Designing a nanobody against an antibiotic biosynthesis monooxygenase

Our target is an Actinomycetes protein of the antibiotic biosynthesis monooxygenase subfamily, possibly a single domain of it. Its sequence is: MAVWEIVRITVPEGEQEDFETVVRRYLPALQEEKGCLDLKLLRATDAEGALLLCVAWESKEYHTEVFTKTETFAEFAGVMAPYFVSPPEAFHAEVVINGLDSTR

The site spans helices, strands and a loop. We approach it with a 119-residue nanobody, starting from: EVQLVESGGGVVQPGGSLRLSCAASGFTVSDYSMSWVRQAPGKGPEWVSSILVYLGIILYADSVKGRFTISRDNSKNTLYLQMNSLRPEDTALYYCAKEKEYGGKFDYSSQGTLVTVSS

Folding the sequences together gives this model.
Amino acid sequence: MAVWEIVRITVPEGEQEDFETVVRRYLPALQEEKGCLDLKLLRATDAEGALLLCVAWESKEYHTEVFTKTETFAEFAGVMAPYFVSPPEAFHAEVVINGLDSTR
Amino acid sequence: EVQLVESGGGVVQPGGSLRLSCAASGFTVSDYSMSWVRQAPGKGPEWVSSILVYLGIILYADSVKGRFTISRDNSKNTLYLQMNSLRPEDTALYYCAKEKEYGGKFDYSSQGTLVTVSS
């Protein structure tokens, strides 16, 4: 069962687009991580400088014990960190309701 | 049992320096993101600096960049805050805090040590 990592990242005013470009550049490397199932980067429209990085992992342990020890993680974290205004807020979550079916 | 015990506060003149220490027990400081937080009289808590568990990335609040240095000594399981070029505005109760295994919320903090910057 997939586990979602939710990370709220605050970047400096005017640097949101640059940060989004950085994340986009690393998508091919993340696609090669078999335990990384999905990634969404959401831009907050009513909270200045805030973005939500949402990553679906095959398990919490894949994220916390496997991915964090890879070179991909080290490079990705290293290029994102200069944009952090403050420590990112993060947690893991599971889907408890998957309610709306797009086939209707 | 998790404990955080800080020391090093005191009274100093503007432009002076202090070094705060935060000794940890019950966990290994390098396994968690660790932070310094301060609270000035009559104000809410203000984040000062962190060492993130991820790669040891160090972050500072804009108000202290270039003046404060966070560090840790893993052999002593201790977190430090070197505060230079102190200003009256830095007067506050300073405490250290441990983040949860994962996430940006603190689960433990020290009681705090008072830093007073005045002539």
């Amino acid at each position: 069962m997939a586990v979602w990592e939710i990370v709220r990242i605050t970047v400096p005013e005017g640097e949101q687009e640059d940060f989004e470009t950085v994340v986009r550049r690393y998508l091919p490397a993340l696609q090669e991580e078999k335990g990384c199932l999905d990634l969404k980067l959401l831009r907050a429209t009513d909270a200045e400088g805030a973005l939500l990085l949402c990553v679906a992992w095959e398990s919490k342990e894949y994220h916390t014990e496997v991915f964090t020890k890879t070179e991909t993680f080290a490079e990705f974290a290293g290029v994102m960190a200069p944009y952090f205004v403050s420590p990112p807020e993060a947690f893991h979550a599971e889907v408890v309701i998957n309610g709306l079916d797009s086939t209707r | 049992e998790v404990q955080l015990v800080e020391s090093g506060g005191g009274v100093v003149q503007p432009g002076g320096s202090l070094r705060l220490s935060c000794a940890a027990s019950g966990f290994t400081v390098s396994d968690y993101s660790m932070s310094w937080v301060r609270q000035a009289p009559g104000k809410g808590p203000e984040w000062v600096s962190s060492i993130l568990v991820y790669l040891g990335i160090i972050l500072y609040a804009d108000s202290v960049k270039g003046r404060f240095t966070i560090s840790r000594d893993n052999s002593k399981n201790t977190l430090y805050l070197q505060m230079n070029s102190l200003r009256p505005e830095d007067t506050a109760l300073y405490y250290c805090a441990k983040e949860k295994e994962y996430g940006g919320k603190f689960d433990y903090s020290s009681q705090g040590t008072l830093v007073t910057v005045s002539s």

Numbering runs sequentially along each chain, without an antibody scheme. All structures and binding effects here are model predictions, and experiments might show something different.

At the start, binder Tyr54, Leu55 and Ile57, in CDR2, face the target's helices. Binder Trp47 and Leu59 meet the loop around target Pro87, while Tyr102, in CDR3, touches target His63, Ala90 and His92.

We first compare S50F+Y54M with the starting design, our reference, and the computed outcome is negative for binding. Binder Ser50 grazes target Pro87, and Tyr54 rests against target Thr68 and Phe73. The variant cannot be placed reliably, so we cannot tell whether added bulk or the lost ring is responsible.

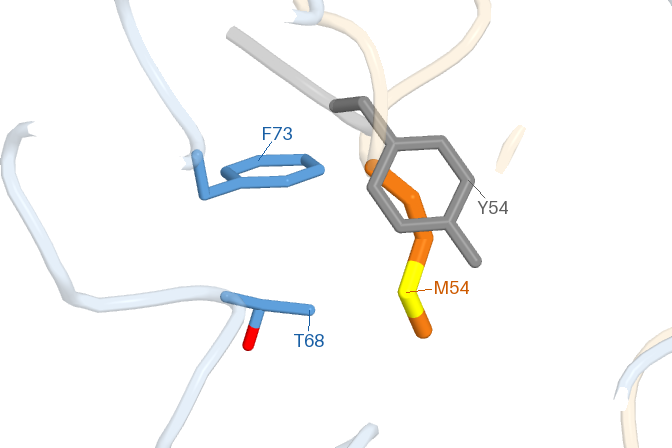
Y54M overlaid on the earlier pose near target Thr68 and Phe73, with the old side chain gray, the new one orange and target residues blue. In every panel, a dashed line is a polar contact in that particular model; the text goes by what most predictions agree on, which may be fewer bonds.

The L52D+Y54F variant, built from the same reference, is predicted to be the weaker binder. Binder Leu52 lightly brushes target Phe84, Pro87 and Pro88, and a charge may be unwelcome among those nonpolar rings. But Tyr54 also loses its hydroxyl, and the new pose is uncertain.

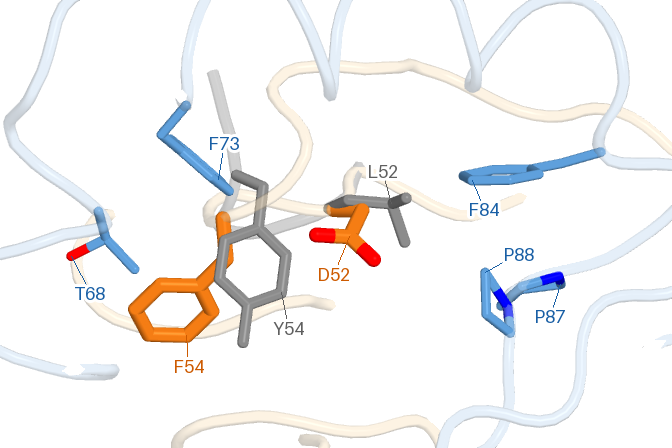
L52D+Y54F overlaid on the earlier pose, with target Thr68, Phe73, Phe84, Pro87 and Pro88.

Next we change the binder by I57V, and predicted binding is impaired. Ile57 lies against target Ala81. The shorter valine may reach it less well, though no dependable pose emerges to confirm that.

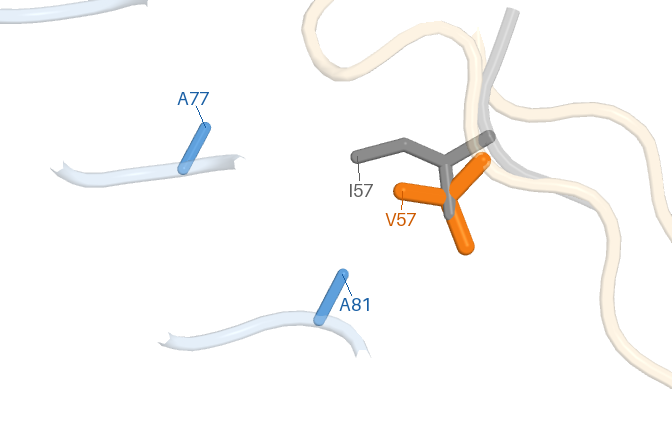
I57V overlaid on the earlier pose, with target Ala77 and Ala81.

Once L55W is made, the binder is expected to grip the target far more tightly than the reference does. Leucine touches target Ala74, whereas tryptophan spreads across Ala77, Met80, Phe84 and Pro88. Its broad indole seems to suit this hydrophobic patch between helix and loop. Binder Leu52 also settles onto target Pro87. This becomes our reference.

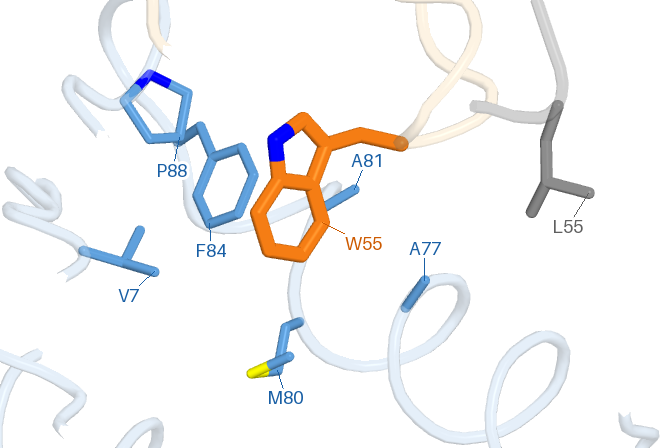
L55W, with the old binder overlaid on the new pose, among target Val7, Ala77, Met80, Ala81, Phe84 and Pro88.

Computed against that reference, K100R is negative for binding. Neither lysine nor arginine keeps a stable target contact from this CDR3 position, so the contacts leave the loss unexplained.

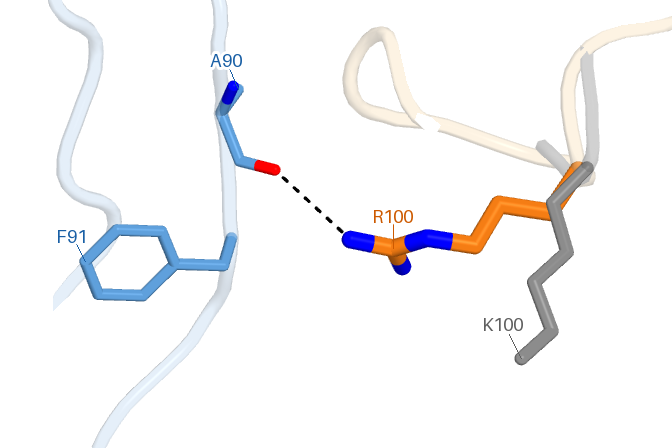
K100R, with target Ala90 and Phe91.

The Y54Q variant is modelled as much the weaker binder. In the reference, Tyr54 hydrogen-bonds to target His63 and leans on Thr68 and Phe73. Glutamine only skims Phe73. Although it can form hydrogen bonds, it apparently cannot replace a hydroxyl held out on a rigid ring.

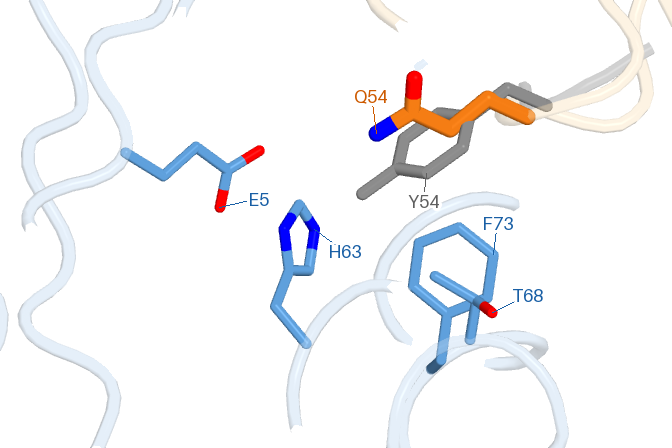
Y54Q, with target Glu5, His63, Thr68 and Phe73.

We change the binder by L59V, and a large predicted impairment follows. Leucine covers target Phe84, Ser86 and Pro87, while valine meets Ala81 instead. Binder Trp47 gains target Val85 and binder Trp55 gains target Val7 and Phe73, but binder Leu52 loses Pro87. These new contacts do not seem to make up for leucine's hold on the loop.

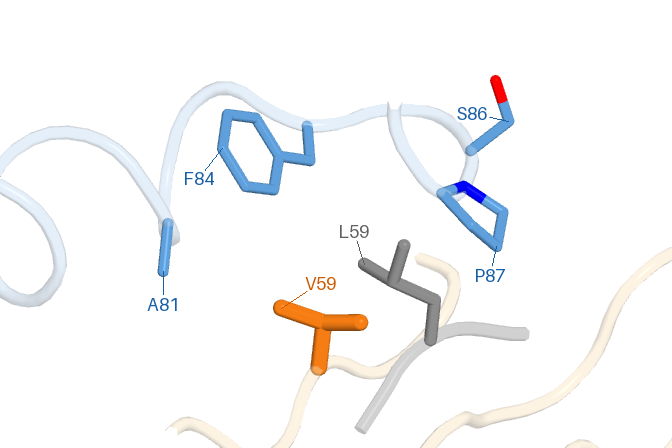
L59V, with target Ala81, Phe84, Ser86 and Pro87.

With L52I+K105Q, the binder is predicted to grip more tightly than the reference. Isoleucine keeps leucine's contact with target Pro87. Gln105 hydrogen-bonds to the backbone of target Ala90, where lysine had no lasting contact. That bond is a plausible reason, but isoleucine's shape may contribute too. We carry both mutations forward, alongside L55W.

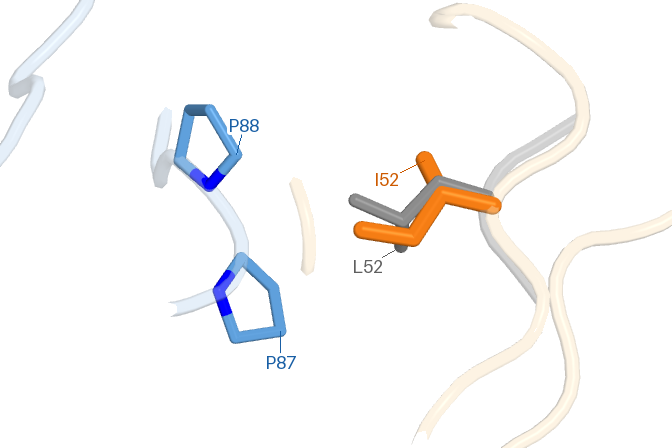
L52I, with target Pro87 and Pro88.

Against this new reference, the computed outcome of I52M+W55G is strongly negative. Binder residue 52 shifts from target Pro87 to Pro88, glycine gives up tryptophan's hydrophobic patch, and binder Tyr54 loses its bond to target His63. The missing indole is a likely cause, though this pair cannot separate the two effects.

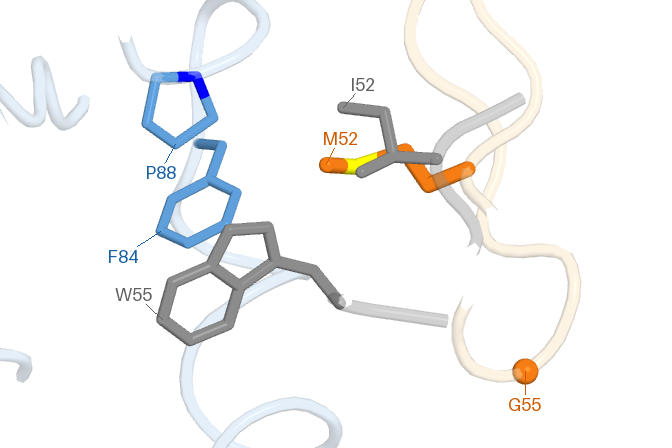
I52M+W55G, with the old binder overlaid on the new pose, near target Phe84 and Pro88.

Built from the reference, the Y54I variant is predicted to be far weaker. Isoleucine still touches target Thr68 and Phe73, but cannot hydrogen-bond to His63. Nonpolar contact alone appears insufficient here.

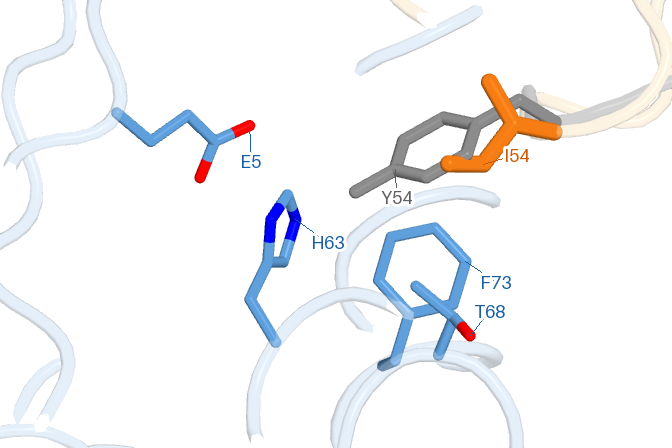
Y54I, with target Glu5, His63, Thr68 and Phe73.

Now we change the binder by W55F, and modelled binding is greatly impaired. Phenylalanine reaches the same target residues as tryptophan, but its neighbours rearrange. Binder Tyr54 leaves target His63, Thr68 and Phe73 to hydrogen-bond with the Pro88 backbone, and binder Ile57 picks up target Phe84. The larger ring may therefore help position the rest of CDR2.

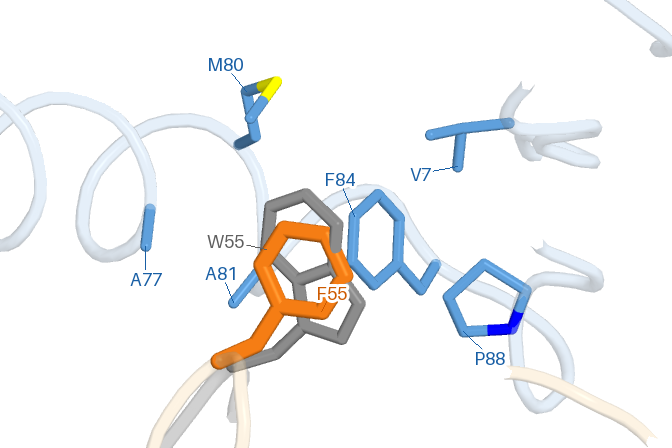
W55F, with target Val7, Ala77, Met80, Ala81, Phe84 and Pro88.

Once W55V is made, the expected grip is far looser than the reference's. Valine is probably too small to bridge target Ala77, Met80, Phe84 and Pro88, although we have no trustworthy pose to inspect.

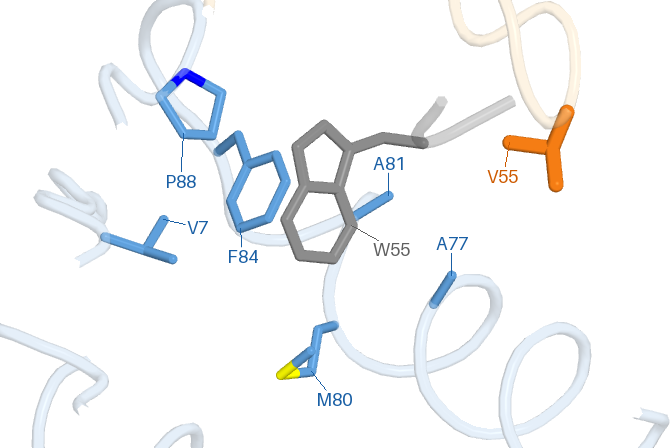
W55V overlaid on the earlier pose, with target Val7, Ala77, Met80, Ala81, Phe84 and Pro88.

For Y54H, the computed outcome is strongly negative. Histidine retains target Phe73 but loses Thr68 and the bond to His63, while binder Trp55 and Ile57 gain target Phe73 and Phe84, respectively. Taken with glutamine and isoleucine, this suggests that the site favors tyrosine's combination of ring, reach and hydroxyl.

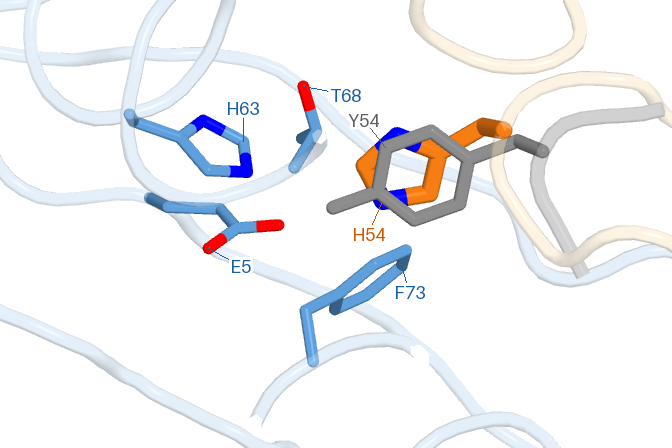
Y54H, with target Glu5, His63, Thr68 and Phe73.

The G103M variant is predicted to be neither noticeably stronger nor weaker. Both residues make a backbone-to-backbone hydrogen bond with target Ala90. Methionine adds contact with Ala90 and Phe91 to no evident benefit, perhaps because the backbone does the work here. The reference keeps glycine.

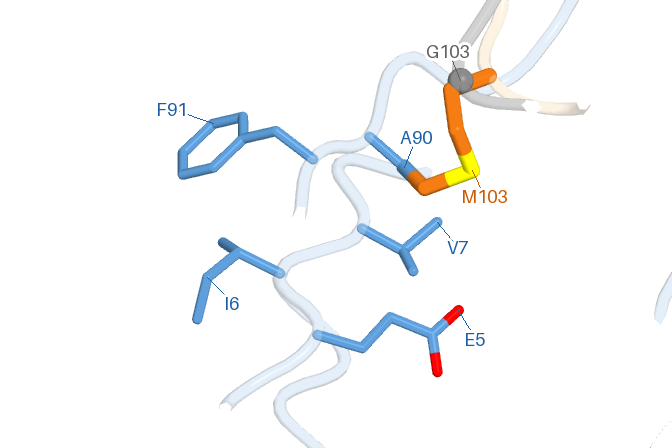
G103M, with target Glu5, Ile6, Val7, Ala90 and Phe91.

We change the binder by W55G alone, and severe predicted impairment follows. Glycine leaves the hydrophobic patch and merely grazes target Phe73. Binder Ile52 loses target Pro87, and binder Leu59 loses target Ser86. New contacts from binder Ile57 to target Ala77 and binder Tyr102 to target Phe91 do not compensate. So removing the indole is costly even without I52M.

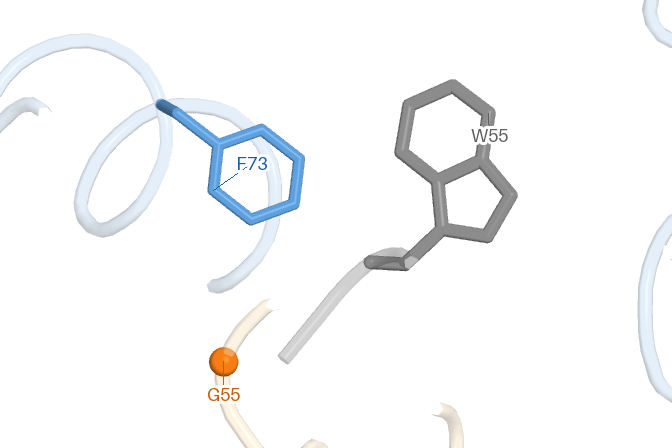
W55G, with the old binder overlaid on the new pose, near target Phe73.

With I52M+Q105K, the binder is expected to hold on far more loosely than the reference. Methionine preserves the contact with target Pro87, but lysine loses the bond to the Ala90 backbone. This again fits a useful role for Gln105, though position 52 again changes with it.

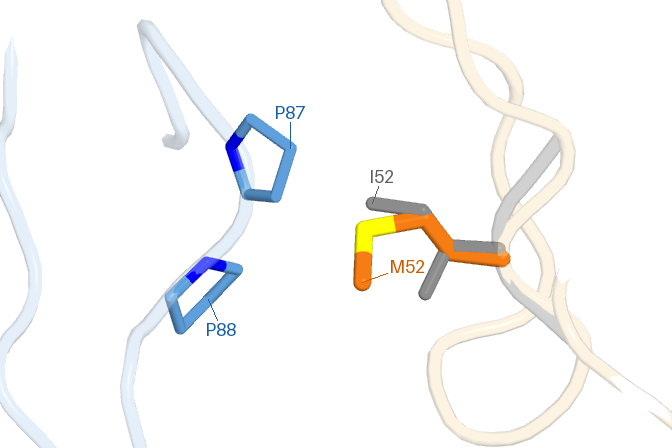
I52M, with target Pro87 and Pro88.

The best design overall is L52I+L55W+K105Q, with a confidently modelled interface and far better predicted binding than the start. Its sequence is: EVQLVESGGGVVQPGGSLRLSCAASGFTVSDYSMSWVRQAPGKGPEWVSSIIVYWGIILYADSVKGRFTISRDNSKNTLYLQMNSLRPEDTALYYCAKEKEYGGQFDYSSQGTLVTVSS

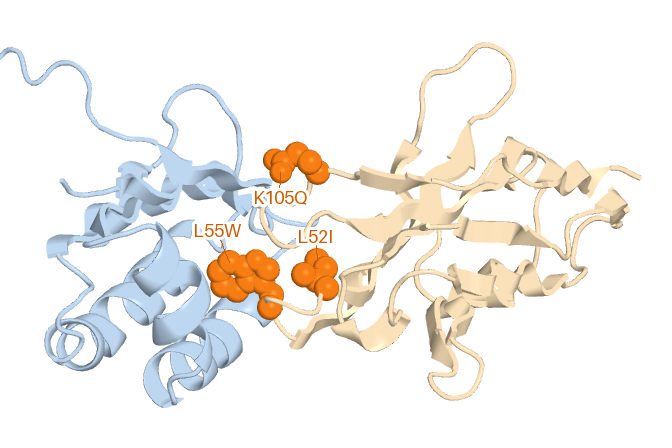
The final complex, with the target pale blue, the binder pale orange and the side chains changed by L52I+L55W+K105Q as orange spheres.

So what does this target want from a binder? The predictions favor tryptophan at binder position 55, spanning target Ala77, Met80, Phe84 and Pro88, and tyrosine at 54, touching target Thr68 and Phe73 while bonding to His63. Around them, they favor aliphatic side chains with enough reach: binder Ile57 against target Ala81, and binder Ile52 and Leu59 joining Trp47 on the target's Pro87 loop.

Along the target's strands, the favored design adds hydrogen bonds. Binder Gly103 and Gln105 engage the backbone of target Ala90, with glutamine's benefit seen only together with Ile52. Binder Tyr102, untested like Trp47, bonds to target Glu5.

The predictions argue against shrinking binder residues 54, 55, 57 or 59, against arginine at 100 and, less certainly, against aspartate at 52 or lysine at 105. They give little reward to extra contacts that come at the expense of the existing anchors.